# Variants of an antibody Fv against ribosome-binding factor A

The target is *Escherichia coli* ribosome-binding factor A: MAKEFGRPQRVAQEMQKEIALILQREIKDPRLGMMTTVSGVEMSRDLAYAKVYVTFLNDKDEDAVKAGIKALQEASGFIRSLLGKAMRLRIVPELTFFYDNSLVEGMRMSNLVTSVVKHDEERRVNPDDSKED

Starting Fv, with heavy (HC) and light (LC) chains each numbered sequentially: VH: QVQLVQSGAEVKKPGSSVKVSCKASGGSISDTTTSWVRQAPGQGLEYLGWIHPEDGWIKYNEKFKGRVTITADKSTSTAYMELSSLRSEDTAVYYCARNTGTTVPDENRFAYWGQGTMVTVSS VL: DVVMTQSPLSLPVTLGQPASISCRSSNSYLGSYIGYFLYWFQQRPGQSPRRLIYKASNLDSGVPDRFSGSGSGTDFTLKISRVEAEDVGVYYCMQGFQSPYTFGQGTKLEIK

Backbone model:
Amino acid sequence: MAKEFGRPQRVAQEMQKEIALILQREIKDPRLGMMTTVSGVEMSRDLAYAKVYVTFLNDKDEDAVKAGIKALQEASGFIRSLLGKAMRLRIVPELTFFYDNSLVEGMRMSNLVTSVVKHDEERRVNPDDSKED
Amino acid sequence: QVQLVQSGAEVKKPGSSVKVSCKASGGSISDTTTSWVRQAPGQGLEYLGWIHPEDGWIKYNEKFKGRVTITADKSTSTAYMELSSLRSEDTAVYYCARNTGTTVPDENRFAYWGQGTMVTVSS
Amino acid sequence: DVVMTQSPLSLPVTLGQPASISCRSSNSYLGSYIGYFLYWFQQRPGQSPRRLIYKASNLDSGVPDRFSGSGSGTDFTLKISRVEAEDVGVYYCMQGFQSPYTFGQGTKLEIK
Repeated sequence: MAKEFGRPQRVAQEMQKEIALILQREIKDPRLGMMTTVSGVEMSRDLAYAKVYVTFLNDKDEDAVKAGIKALQEASGFIRSLLGKAMRLRIVPELTFFYDNSLVEGMRMSNLVTSVVKHDEERRVNPDDSKED
Repeated sequence: QVQLVQSGAEVKKPGSSVKVSCKASGGSISDTTTSWVRQAPGQGLEYLGWIHPEDGWIKYNEKFKGRVTITADKSTSTAYMELSSLRSEDTAVYYCARNTGTTVPDENRFAYWGQGTMVTVSS
Repeated sequence: DVVMTQSPLSLPVTLGQPASISCRSSNSYLGSYIGYFLYWFQQRPGQSPRRLIYKASNLDSGVPDRFSGSGSGTDFTLKISRVEAEDVGVYYCMQGFQSPYTFGQGTKLEIK
């Protein structure tokens, strides 16, 4: 048991590859577009549940993202059955799909920090008509 | 031996909310999944969702989207289910059920059940 | 959602006689895995459900051996070899493979 739990990250990496192949080859739902990428997989410690993070090429349209996630959830049992076959897992984890916000959140935090730094510099310098020059 | 003790019966008006508690004794709530199931009078069993407190993971039955909230308090070994915007058809006995805590999920599901909490929705 | 269909819904049985309850899943493409997550529950009058069987055929601890489960693919059966008075209640199958987990409609077992 402890050895099996020491493997969740390696199993998750293999699952990421297999799920990506299944999405590419087996899932034909038009809501998913041509470029759905599996960006990560997290496993529960008992290997019973997996969170699958995805990105879409057209991620600026929030309604399209929601429709894509809904399509993945509707297909999750089918994907799970194919995954179990492909990986020959004794325990076939239940899948839940999430949109991966990590790039968008990273850019949002970067823009916030940049704005604060720029504001502080402008306040310390005062109007450019006085001292720097 | 794990025992699940639920909060007492409640009578609610349509449009209000109810929050049912489920306390585990003889074990920890955090090390396995707690599920919620309901049963309308004279009817069958209907799954609402589950929580795994240690990982913080939650899954809901989409039929109840936006109306059900499942939470847990690890310090008190208590799980909660809140159902909002109540209707008369939400009148039911609400059960919590718990896995055994083993790492073999096909053996461990719905192994222990609480005594049930009657929720009556009437005007 | 996966629909689990039980038959019969009402089962009057003479004491000491066998009883058999059928459970079928709606989704055939899940059939190779449904049995792995197929459960049977007993609910005696006025009580909470009690799990009898997991993985389609494995008896829980403390369940009398007159109960047995079988089946594969999409078709599963719960059998009671000799019905006793304490067996009165409603029996449910459940699939735990795909969320939302779904129960059969229930089979009410009664003594004639």

All structures and binding outcomes are computed predictions rather than measurements.

## Candidate 1: HC W50F

HC Trp50, in CDR-H2, rests against target Tyr49 and is changed to phenylalanine. The predicted effect of W50F is to reduce binding, so the starting design remains the baseline. Phe50 cannot be placed with confidence, which leaves the cause uncertain, although a smaller ring may cover Tyr49 less well.

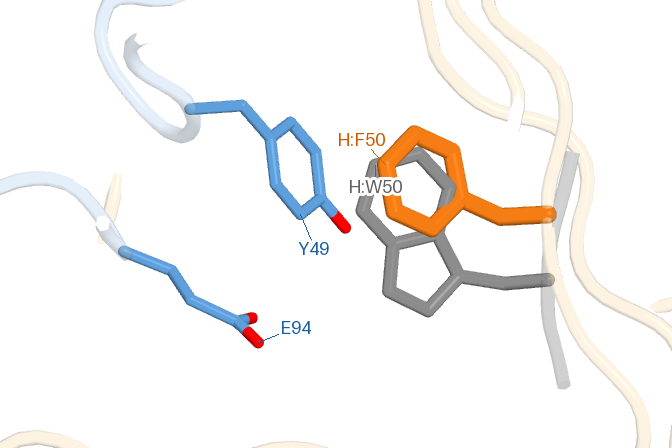
HC W50F beside target Tyr49 and Glu94, with the old side chain gray, the new one orange and target residues blue. Each close-up shows one of several predicted models, with close polar atoms joined by dashes; the text counts only contacts that most of the models share.

## Candidate 2: HC R109W

HC Arg109, in CDR-H3, contacts target Tyr49 and forms a salt bridge with Glu94, but also lies near the positive Arg80. With R109W, predicted binding holds roughly steady, and the change is not kept. Trp109 lies against target Ala48, and HC Asp31 gains a salt bridge to target Arg45. New contacts and relief from repulsion may offset the lost ion pair.

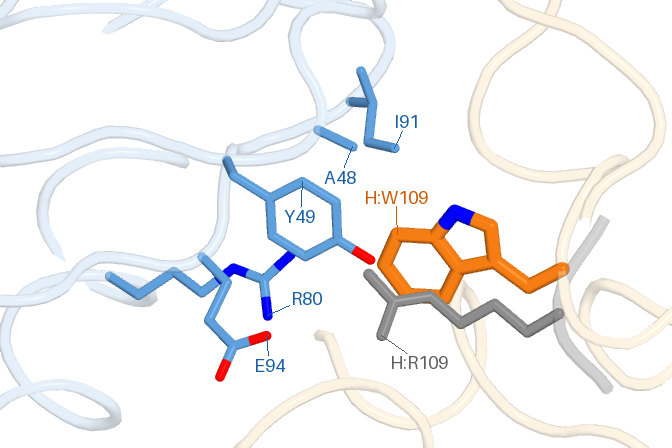
HC R109W with target Ala48, Tyr49, Arg80, Ile91 and Glu94.

## Candidate 3: LC Y29F

LC Tyr29, in CDR-L1, lies against Gly77 and Phe78 of a target helix. After Y29F, modelled binding moves neither clearly up nor down, and the baseline stands. Phe29 only grazes target Gly77 and Ser81, while salt bridges elsewhere are both gained and lost. The hydroxyl appears dispensable in this background.

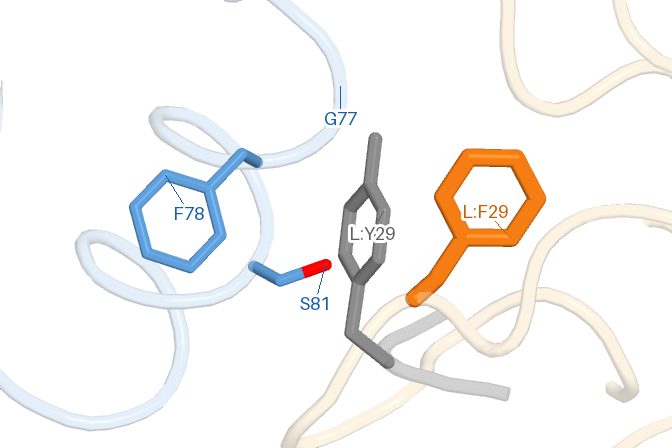
LC Y29F with target Gly77, Phe78 and Ser81.

## Candidate 4: HC D55Y/HC I58T/LC F37Y

In CDR-H2, HC Asp55 brushes target Ser44 and Arg45, and HC Ile58 has no stable target contact. LC Phe37, in CDR-L1, rests on target Arg80. The triple variant is predicted to engage the target more strongly than the baseline does, and all three changes are carried forward.

HC Tyr55 sits against target Ser44 and hydrogen-bonds to the Arg45 backbone, while HC Thr58 still makes no lasting contact. LC Tyr37 hydrogen-bonds to target Arg80 and the Val92 backbone. HC Lys59 also gains a salt bridge to target Glu94. Both tyrosines plausibly help by reaching polar partners, but the individual contributions cannot be separated.

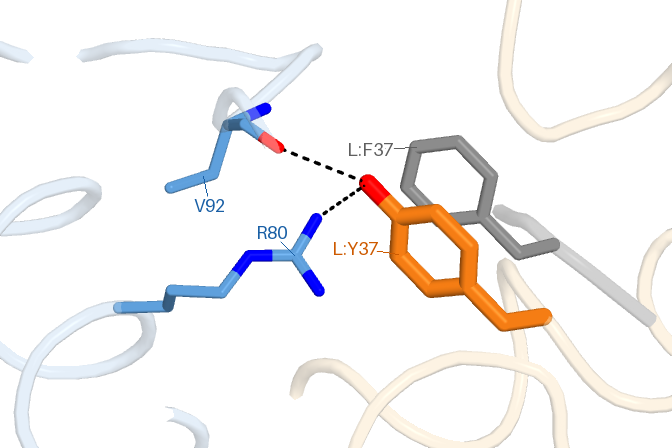
LC F37Y with target Arg80 and Val92.

## Candidate 5: LC G96S

LC Gly96, in CDR-L3, has no persistent contact with the target. What G96S does to computed binding is improve it, and this candidate becomes the baseline. Ser96 makes only marginal contact with target Arg80. Elsewhere, HC His52 gains a hydrogen bond to target Asp46, and HC Val104 meets target Asp46 and Leu47. Serine is less flexible than glycine, so it may act indirectly by steadying the loop.

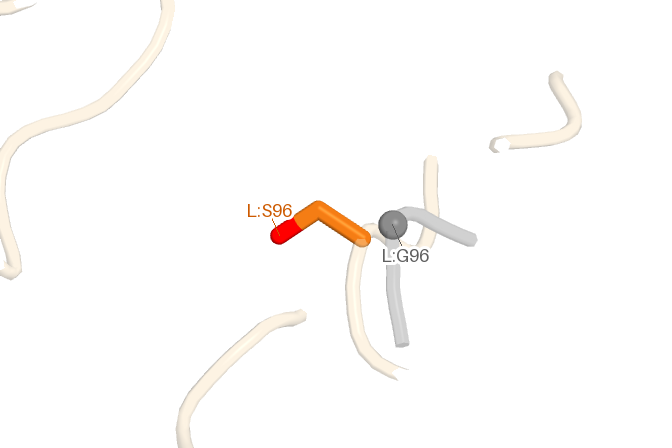
LC G96S, with no target residue near enough to be shown.

## Candidate 6: HC P105M

HC Pro105, in CDR-H3, nestles against target Leu47 and Ile91. In the prediction, P105M hurts binding, so proline stays. Met105 retains only the Leu47 contact, and target Asp46 loses its hydrogen bonds to HC His52 and the HC Asp106 backbone. Proline probably holds the loop in a shape that the flexible methionine does not maintain.

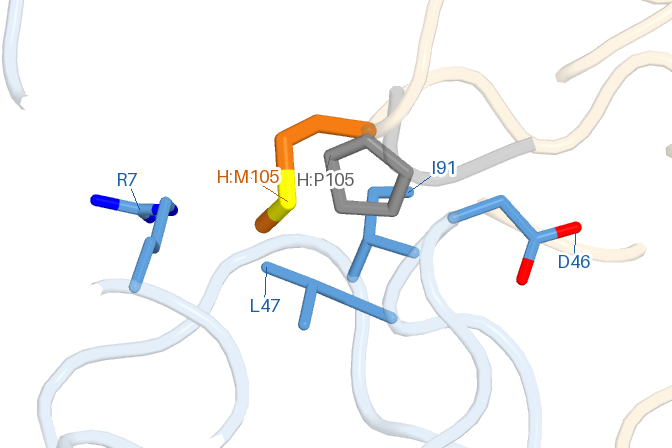
HC P105M with target Arg7, Asp46, Leu47 and Ile91.

## Candidate 7: LC N58T

LC Asn58, in CDR-L2, does not consistently touch the target. N58T essentially leaves predicted binding as it was and is not adopted. Thr58 likewise has no stable partner, which probably explains the result, despite some reshuffling of CDR-H3 contacts.

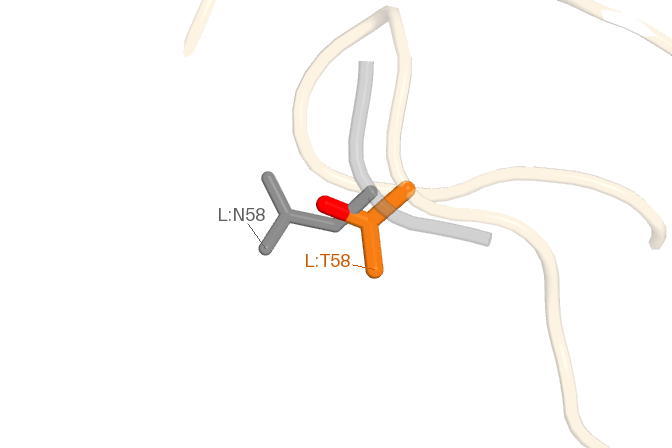
LC N58T, with no target residue close enough to draw.

## Candidate 8: HC T33P/HC Y55D/LC Y37F

HC Thr33, in CDR-H1, touches and hydrogen-bonds to target Tyr49. The other two changes restore starting residues, removing HC Tyr55, which bonds to the target Arg45 backbone, and LC Tyr37, which bonds to target Arg80 and the Val92 backbone. With these three changes, modelled binding weakens, and the baseline is retained.

HC Pro33 still touches target Tyr49, HC Asp55 touches Ser44, and LC Phe37 touches Arg80 and Ile91, but the hydrogen bonds at all three positions disappear. That loss is the likely cause, though no single change can be blamed.

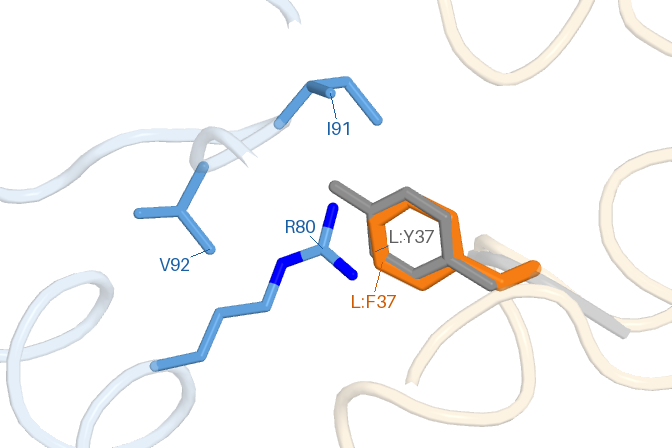
LC Y37F with target Arg80, Ile91 and Val92.

## Candidate 9: HC P105Y

HC Pro105, against target Leu47 and Ile91, is now replaced by tyrosine. Per the model, binding after P105Y falls below the baseline, and the change is dropped. Like methionine, Tyr105 keeps Leu47 but loses Ile91, and the same two hydrogen bonds to target Asp46 vanish. The shared pattern suggests that the site favors proline's compact shape and constrained backbone over added bulk.

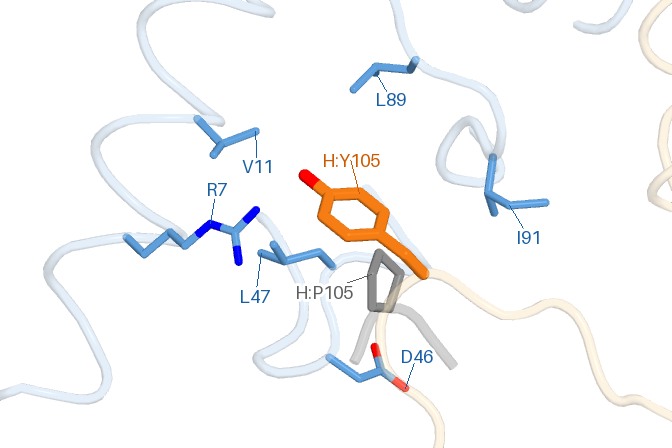
HC P105Y with target Arg7, Val11, Asp46, Leu47, Leu89 and Ile91.

## Candidate 10: HC W57F

HC Trp57, in CDR-H2, spans target Glu42, Met43, Ser44, Tyr49 and Lys51, a surface formed mostly by strands. The W57F variant is expected to engage the target less strongly than the baseline and is set aside. Phe57 reaches all the same residues, plus Ala50, so its partners alone do not explain the decline. The larger indole may bury this surface more fully, and the accompanying loss of HC Pro105 packing may also matter.

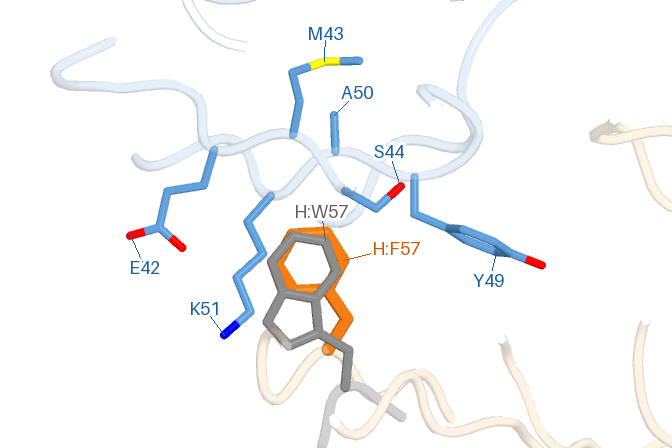
HC W57F with target Glu42, Met43, Ser44, Tyr49, Ala50 and Lys51.

## Candidate 11: HC H52V

HC His52, in CDR-H2, hydrogen-bonds to target Asp46 and leans on Tyr49. The effect of H52V on predicted binding is to improve it, and valine joins the baseline. Val52 keeps the Tyr49 contact and gives up the hydrogen bond, and no new contact accounts for the gain. A small nonpolar side chain may fit the aromatic ring better, or cost less to remove from water.

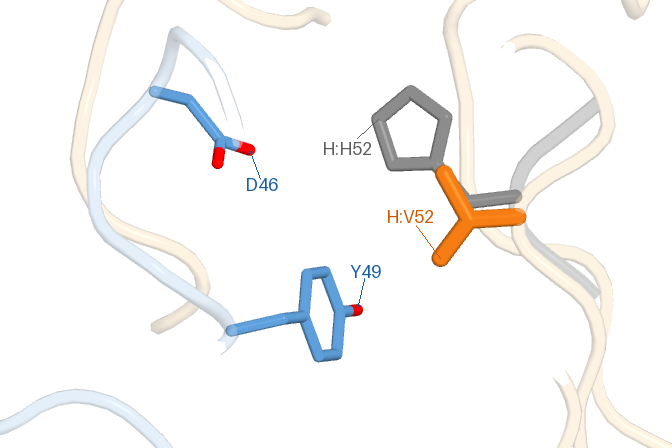
HC H52V with target Asp46 and Tyr49.

## Candidate 12: LC N58T

LC Asn58, still without a stable target contact, is changed to threonine in the updated baseline. N58T seems not to matter for computed binding, and asparagine is retained. Thr58 again finds no partner. HC Thr58 and HC Tyr60 pick up contacts at the target's C-terminus, evidently without net benefit.

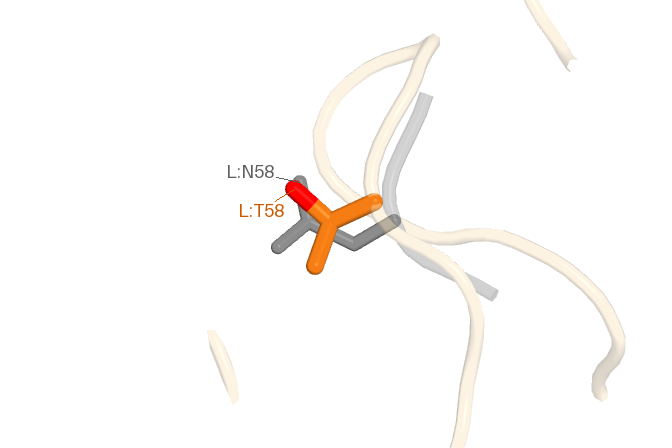
LC N58T, with no target residue within drawing range.

## Candidate 13: LC L30A

LC Leu30, in CDR-L1, sits on target Gly77 and is shortened to alanine. In the model, L30A boosts binding, and it is carried forward. Ala30 only skims target Ser81, and LC Tyr33 loses a hydrogen bond to the target Lys85 backbone, so the contacts do not explain the improvement. One possibility is that less bulk lets the loop settle more easily along the helix.

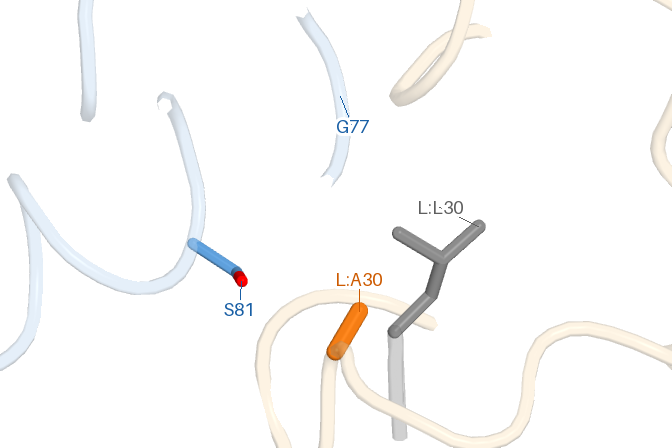
LC L30A with target Gly77 and Ser81.

## Candidate 14: LC Y36D

LC Tyr36, in CDR-L1, lies against target Arg90 and hydrogen-bonds to it. With Y36D, predicted binding weakens sharply, and the baseline is unchanged. Asp36 makes no stable target contact, and the salt bridge from HC Arg109 to target Glu94 is also lost. Although its charge complements arginine, aspartate is probably too short to reach it, and it offers no ring for the guanidinium group to lie against.

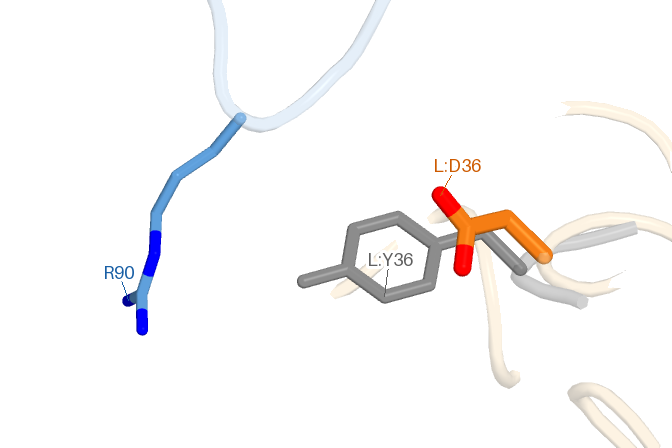
LC Y36D with target Arg90.

## Candidate 15: LC Y37M

LC Tyr37 rests on target Arg80 and hydrogen-bonds to both that residue and the Val92 backbone. After Y37M, modelled binding moves steeply downward, so tyrosine is kept. Met37 still touches Arg80 but forms neither bond, and HC Tyr55 and LC Tyr33 also lose bonds to the target backbone. Together with the candidates exchanging phenylalanine and tyrosine here, this suggests that the site favors a hydroxyl held in place by a rigid ring.

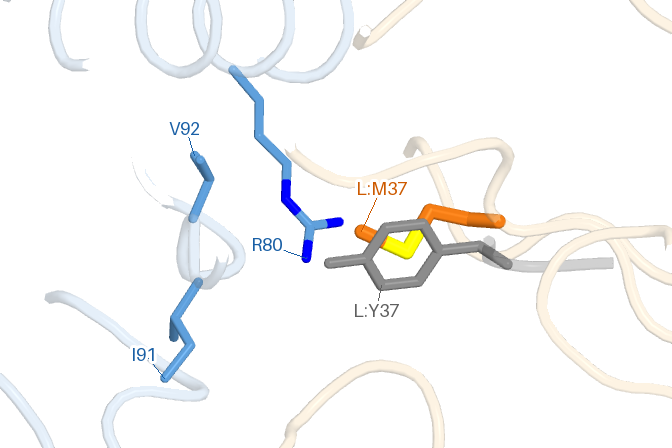
LC Y37M with target Arg80, Ile91 and Val92.

## Final design: HC D55Y/I58T/H52V and LC F37Y/G96S/L30A

Candidate 13 is the best overall and is predicted to bind far better than the starting design.

Its sequence is: VH: QVQLVQSGAEVKKPGSSVKVSCKASGGSISDTTTSWVRQAPGQGLEYLGWIVPEYGWTKYNEKFKGRVTITADKSTSTAYMELSSLRSEDTAVYYCARNTGTTVPDENRFAYWGQGTMVTVSS VL: DVVMTQSPLSLPVTLGQPASISCRSSNSYAGSYIGYYLYWFQQRPGQSPRRLIYKASNLDSGVPDRFSGSGSGTDFTLKISRVEAEDVGVYYCMQSFQSPYTFGQGTKLEIK

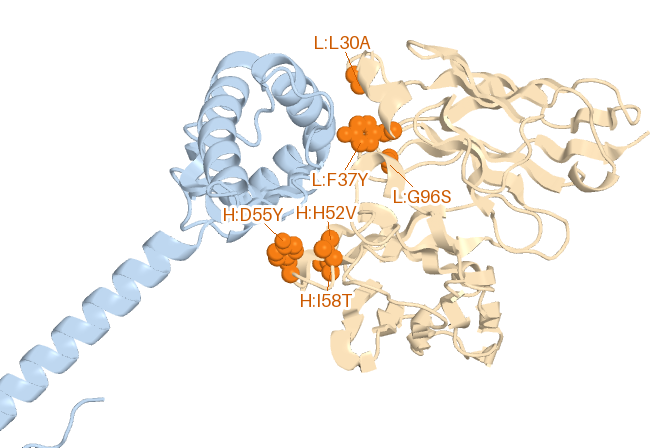
The final complex, with the target pale blue, the binder pale orange and side chains that differ from the start as orange spheres.

The predictions favor a binder that covers two adjoining target surfaces. On the strands and loop around target Tyr49, they prefer tryptophan to phenylalanine at HC 50 and HC 57, and valine to histidine at HC 52. HC Tyr55 and HC Thr33 supply hydrogen bonds here, although neither is tested alone. Target Glu94 pairs with HC Lys59 and the replaceable HC Arg109, and accepts hydrogen bonds from HC Trp50 and LC Tyr101. Beside target Ile91, proline is preferred at HC 105.

Along the target helix and loop from Gly77 to Val92, the strongest preferences are for tyrosines at LC 36, facing Arg90, and LC 37, bridging Arg80 and the Val92 backbone. LC Tyr29, LC Tyr33 and LC Phe97 add aromatic packing, while alanine is favored over leucine at LC 30 and serine over glycine at LC 96. The predictions argue against shrinking either CDR-H2 tryptophan, putting a bulky residue at HC 105, or trading the tyrosines at LC 36 and LC 37 for side chains that offer only charge or only nonpolar contact.